Designing a minibinder for PreQ(1) synthase

The target is PreQ(1) synthase from Chloroflexota, possibly a single domain of it.

Target sequence: MLRCYDPSALSRCDAMIQADIKTIPNAKSLRTYTVTLTYPAFRCRYEMEPEKTNFAVMTITYAPNEVIFDFPSFMAYLRSFEDTPISLESAANRVLDDMFERLRPIWARVHVRTEREHGVVIEIAAEHGQPVR

Starting binder sequence: QLYRVRVKEEEDGYLFEFYFDDDEGVPAFIIRFNYDDDDDDEEELEENVELFLESLAENYPFEIELEEEEQ

All structures and outcomes here are computed rather than measured, so real binding may differ.

True or false: with L45V, the binder no longer binds as well as the starting design, our first reference? False; it is predicted to bind about as well. Leu45, in the binder's helix, has no steady contact with the target, whereas the shorter, branched valine packs against the target's Tyr33. The binder's Glu44 also gains a hydrogen bond to the backbone of the target's Leu30, and its Asn48 reaches the target's Asn26. These additions bring no clear benefit, so the reference stays.

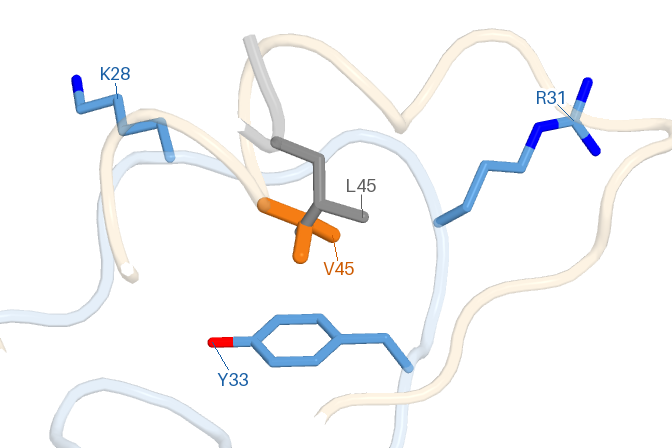
L45V near the target's Lys28, Arg31 and Tyr33, with the old side chain in gray, the new one in orange and target residues in blue. These views use one predicted model apiece and draw its polar contacts as dashes; some don't hold up in repeat predictions, and the text doesn't count them.

What is the net effect of making D40W and N48I together? A predicted gain in binding. Asp40, in a binder loop, has no steady contact. Tryptophan there lies against the target's Lys28, Arg31 and Tyr33 and hydrogen bonds to the backbone of Thr32. In the binder's helix, Asn48 packs on the target's Ala27 and hydrogen bonds to its backbone and to Tyr33; isoleucine gives these up to pack against Lys28 and Tyr33. The binder's Glu47 also gains a salt bridge with Lys28.

Lysine and arginine have long hydrocarbon stems beneath their charged tips, so a plausible reading is that these stems and the tyrosine ring offer a surface worth covering with nonpolar groups. Neither change is tested alone, so the credit belongs to the pair. Both are carried into the new reference.

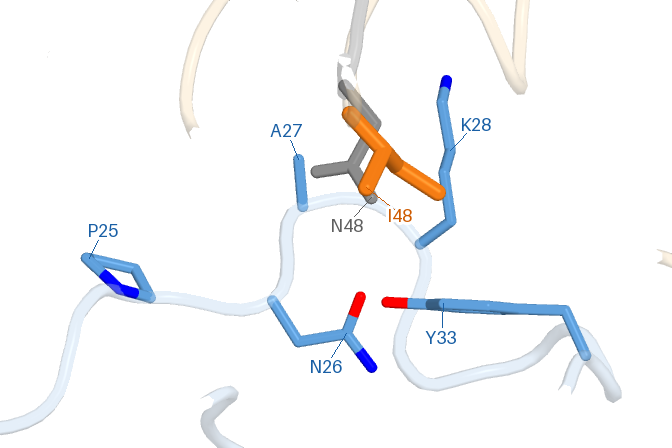
N48I, one of the paired changes, beside the target's Pro25, Asn26, Ala27, Lys28 and Tyr33.

Would R32E tighten or loosen the grip on the target? Neither, according to the prediction. Arg32 sits in the binder's third strand, which pairs with a target strand, and it hydrogen bonds to the target's Thr36 backbone to backbone. Glutamate keeps that bond. Because the link runs through the main chain, it makes sense that even reversing the side chain's charge matters little. Arg32 stays.

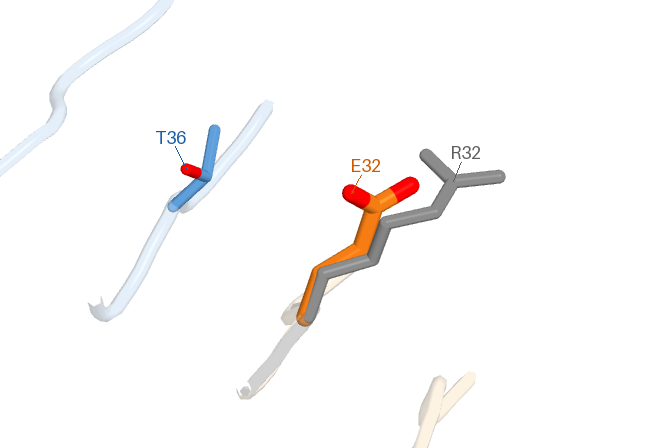
R32E opposite the target's Thr36.

Is the L51Q variant likely to gain or lose affinity? Likely neither; predicted affinity holds. Leu51, in the binder's helix, only grazes the target's Ile24, Pro25 and Ala27. Glutamine's amide forms a hydrogen bond to the backbone of Pro25. An exposed hydrogen bond often just replaces one made to water, which may be why this one adds so little. The change is not kept.

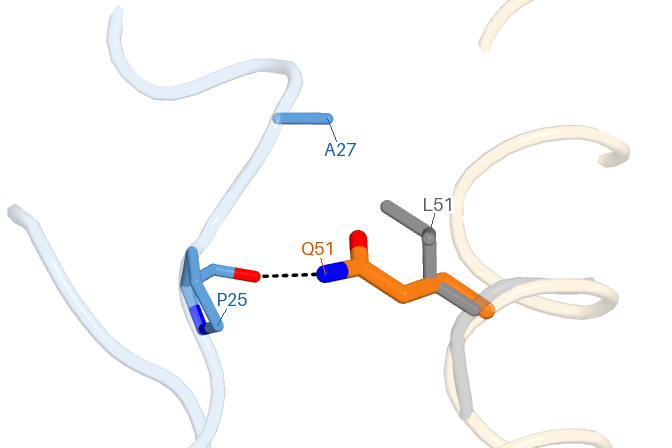
L51Q next to the target's Pro25 and Ala27.

Following Y3D, how does the binder compare with the reference? It is expected to bind comparably. Tyr3, in the binder's first strand, brushes the target's Met75 and Arg79, and the smaller aspartate has no steady contact at all. A negative charge near an arginine might seem attractive, but no salt bridge appears. The position looks peripheral, and the reference is unchanged.

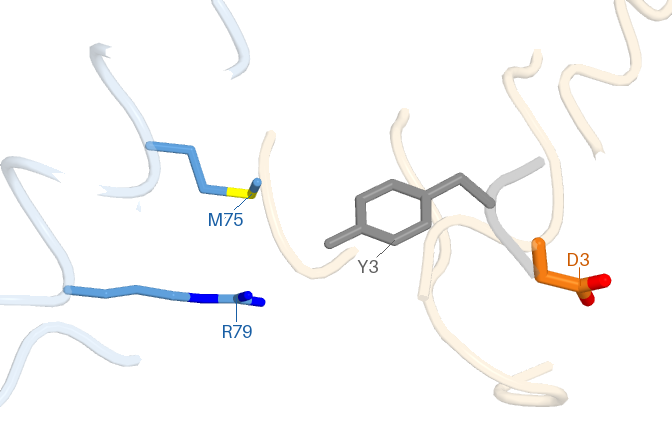
Y3D near the target's Met75 and Arg79.

What binding outcome should we expect from F52W? Likely one comparable to the reference. Phe52 points from the binder's helix onto the target's Ile24 and Phe71. Tryptophan keeps both, reaches Ile68 and hydrogen bonds to the backbone of Phe69. Elsewhere, the binder's Leu45 picks up the target's Tyr33, while its Trp40 and Glu47 stop packing on the target's Lys28. This hydrophobic patch appears to accept a larger ring without rewarding it, so Phe52 remains.

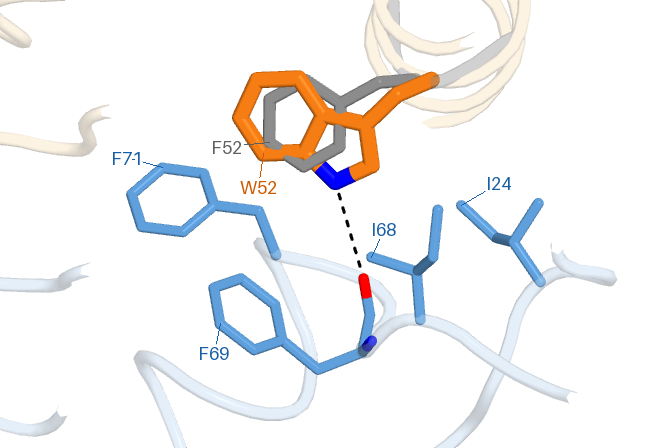
F52W among the target's Ile24, Ile68, Phe69 and Phe71.

True or false: with Y60Q, the binder no longer binds as well as the reference? False; the prediction is about level. Tyr60, at the end of the binder's helix, rests on the target's Pro72 and Met75. Glutamine keeps Pro72 but lets go of Met75, and the binder's Trp40 slips off the target's Lys28. In this reference, the ring's contact with Met75 seems dispensable. With nothing gained, tyrosine stays.

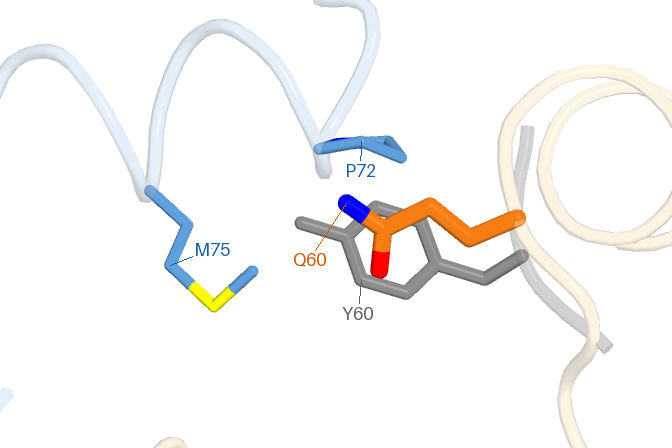
Y60Q beside the target's Pro72 and Met75.

What is the net effect of F52M? A predicted loss in binding. Like phenylalanine, methionine packs on the target's Ile24 and Phe71, and it adds Ile68. The surrounding contacts shift, however. The binder's Phe29 leaves the target's Phe71 and picks up Leu78, while the binder's Phe16 and Phe18 gain the target's Phe71 and Met75, respectively. The binder's Trp40 loses both its packing on Lys28 and its hydrogen bond to Thr32 on the target.

Since tryptophan is tolerated at position 52 and methionine is not, the likely lesson is that a flat, rigid ring seats this part of the interface better than a flexible chain. The reference keeps Phe52.

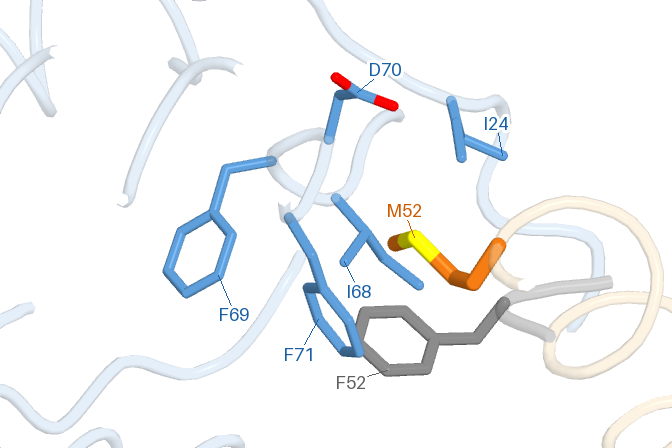
F52M with the target's Ile24, Ile68, Phe69, Asp70 and Phe71.

Would E44M tighten or loosen the grip? Probably neither, in the model. Glu44, in the binder's helix, packs on the target's Lys28 and forms a salt bridge with Arg31. Methionine has no charge and simply packs against Arg31. Either the exposed salt bridge is worth little, or nonpolar contact makes up for it. The change is set aside.

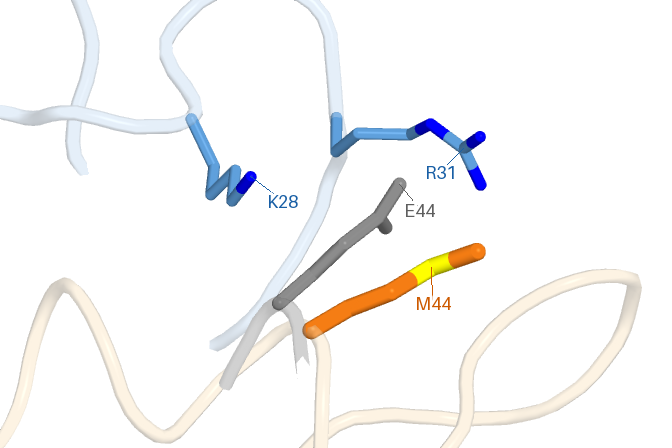
E44M near the target's Lys28 and Arg31.

Is a variant with both D36N and L51V likely to gain or lose affinity? Likely neither; computed affinity is about the same. Position 36, in a binder loop, has no steady contact here as aspartate or asparagine. Valine at position 51 still skims the target's Ile24 and Pro25 but falls short of Ala27. Together with L51Q, this suggests that position 51 is a tolerant spot on the rim. Neither change is carried forward.

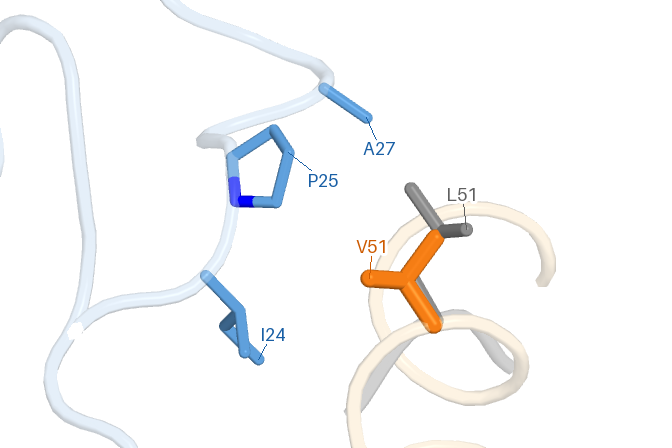
L51V, one of the paired changes, near the target's Ile24, Pro25 and Ala27.

Following E44Q, how does the binder compare with the reference? Predicted binding is comparable. Glutamine trades glutamate's contacts with the target's Lys28 and Arg31 for packing and a hydrogen bond with Ser29. The binder's Glu47 and Ile48 gain the target's Ala27, while its Trp40 loses Lys28, Arg31 and the hydrogen bond to Thr32. The target's loop seems able to meet the binder in several similarly good ways, and neither neutral replacement points to a need for charge at position 44. Glu44 stays.

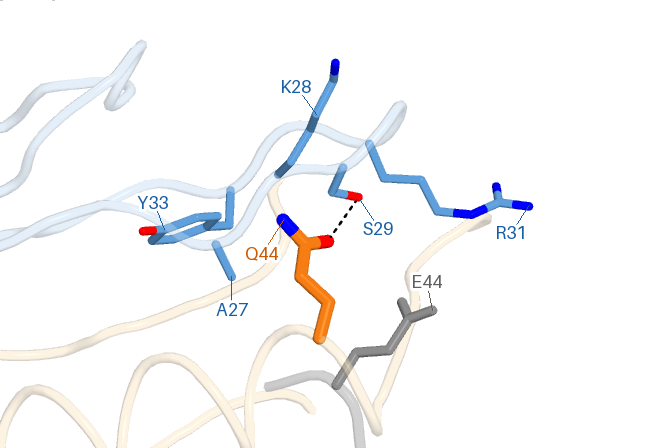
E44Q with the target's Ala27, Lys28, Ser29, Arg31 and Tyr33.

What binding outcome should we expect from F29H? Likely one far worse than the reference. Phe29, in the binder's third strand, nestles among the target's Leu37, Tyr39, Phe71 and Met75, where a strand and a helix form a hydrophobic surface. Histidine keeps the others but loses Leu37. That modest difference in contacts hardly accounts for so large a drop. More probably, the cost lies in burying a polar ring whose nitrogens give up water without finding new partners. Phe29 is retained.

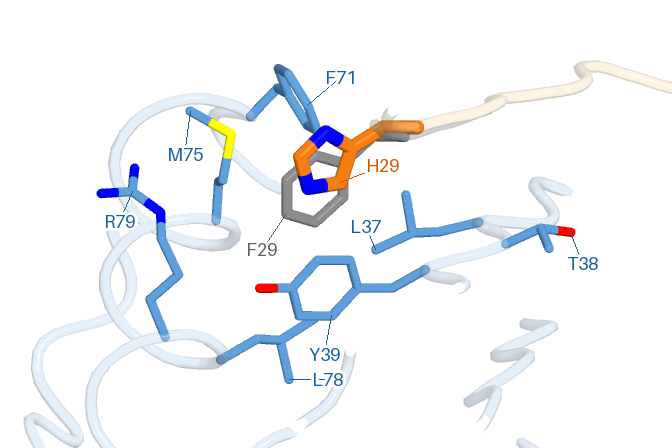
F29H among the target's Leu37, Tyr39, Phe71, Met75 and Leu78.

True or false: with F16L, the binder no longer binds as well as the reference? False; it is predicted to bind better. Position 16 is in the binder's second strand, and neither phenylalanine nor leucine has a steady contact with the target. Elsewhere, the binder's Leu45 gains packing on the target's Tyr33 as the binder's Phe33 loses it. The contacts do not explain the gain, though a smaller side chain may let the binder's helix and sheet settle together differently. Leu16 joins the reference.

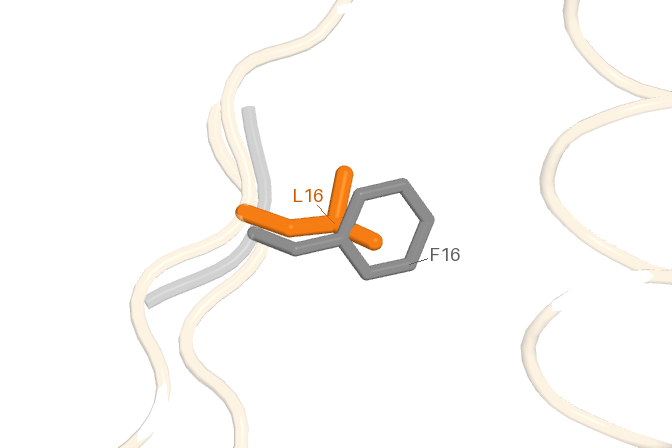
F16L, with no target residue close enough to be drawn.

What is the net effect of D41L? None is predicted. Aspartate and leucine at this binder loop position both make only glancing contact with the target's Arg31. The binder's Asp39 loses a salt bridge to Arg31 while its Glu44 gains one to the target's Lys28, which may be an even exchange. A nonpolar side chain seems to offer little where it has so little to cover, and the change is not kept.

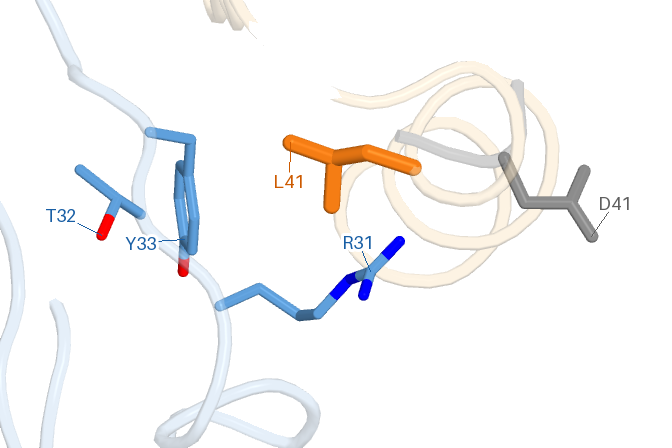
D41L near the target's Arg31, Thr32 and Tyr33.

Would P61G tighten or loosen the grip? Tighten it, the prediction says. Position 61, in the loop after the binder's helix, has no steady contact before or after, but its neighbors' contacts change. The binder's Tyr60 leaves the target's Met75 to pack against Asp70 and hydrogen bond to it, and the binder's Phe33 regains the target's Tyr33. The binder's Asn59 loses the target's Pro72, and its Asp39 loses the salt bridge to Arg31.

Proline restricts the backbone and glycine frees it, so the gain may come from letting the end of the helix fit the target more closely. Gly61 becomes part of the reference.

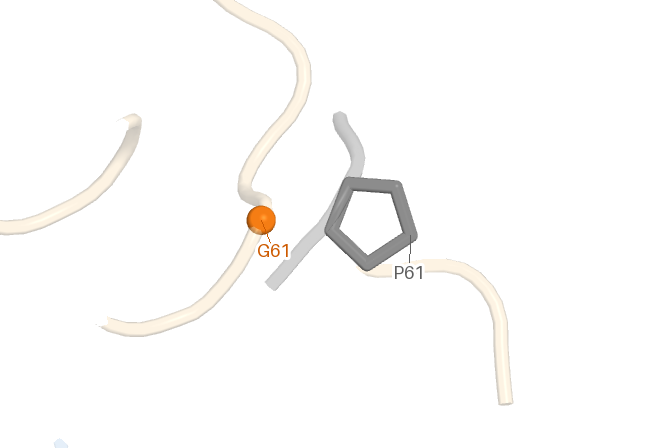
P61G, with no target residue near enough to be shown.

Is the Y60L variant likely to gain or lose affinity? It is predicted to lose affinity. Leucine keeps tyrosine's packing on the target's Pro72 but loses all contact with Asp70, having no hydroxyl to offer the carboxylate. The binder's Asn59 hydrogen bonds to Asp70 instead, while its Phe62 comes off Pro72 and its Phe33 off the target's Tyr33. The earlier Y60Q is harmless, but it is made with Pro61 in place, when Tyr60 has no bond to Asp70. Tyrosine may matter more once glycine follows it, or the site may prefer a side chain with a polar tip. Tyr60 stays.

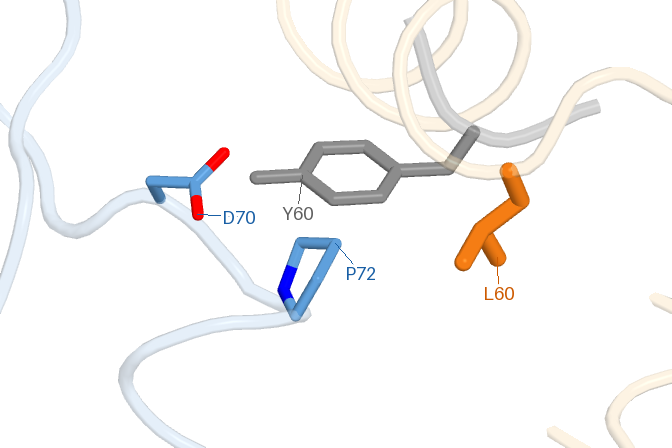
Y60L beside the target's Asp70 and Pro72.

The best design overall carries F16L, D40W, N48I and P61G, and it is predicted to bind far better than the starting design, with a confidently modelled interface.

Final binder sequence: QLYRVRVKEEEDGYLLEFYFDDDEGVPAFIIRFNYDDDDWDEEELEEIVELFLESLAENYGFEIELEEEEQ

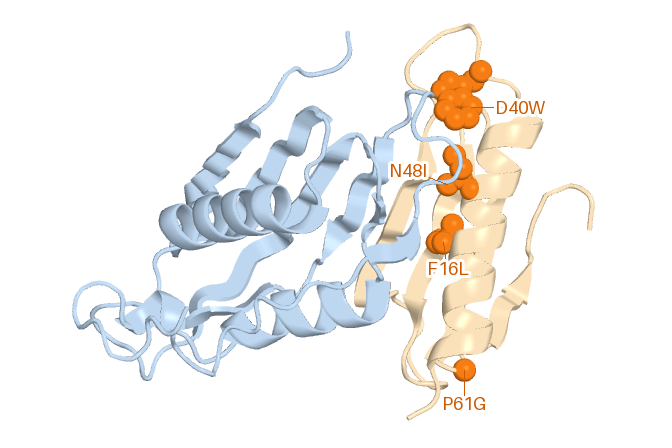
The whole final complex, with the target in pale blue, the binder in pale orange and the side chains that differ from the start as orange spheres.

So what does this target want? The predictions favor a binder strand that pairs with the target's Thr34, Thr36 and Thr38 through the backbones of binder residues 34, 32 and 30, with either charge tolerated at 32. Beside it, they favor nonpolar cover over the target's Ile24, Leu37, Tyr39, Phe69, Phe71 and Met75. The binder's Phe29 is the most sensitive position tested, and position 52 does best with an aromatic ring. Its Phe18, Phe20, Ile31 and Leu56 complete that surface, though none is varied here.

Around the target's Lys28, Arg31 and Tyr33, the predictions favor Trp40 and Ile48 as a pair. At the target's Asp70 and Pro72, they favor the ring and hydroxyl of the binder's Tyr60, followed by a flexible Gly61. Leucine is preferred to phenylalanine at binder position 16, apparently for indirect reasons. The changes tried at binder positions 3, 36, 41, 44, 45 and 51 make little predicted difference, even when they add a hydrogen bond. The choices to avoid, by these predictions, are a polar ring at 29, a flexible methionine at 52 and, with Gly61 in place, a leucine at 60.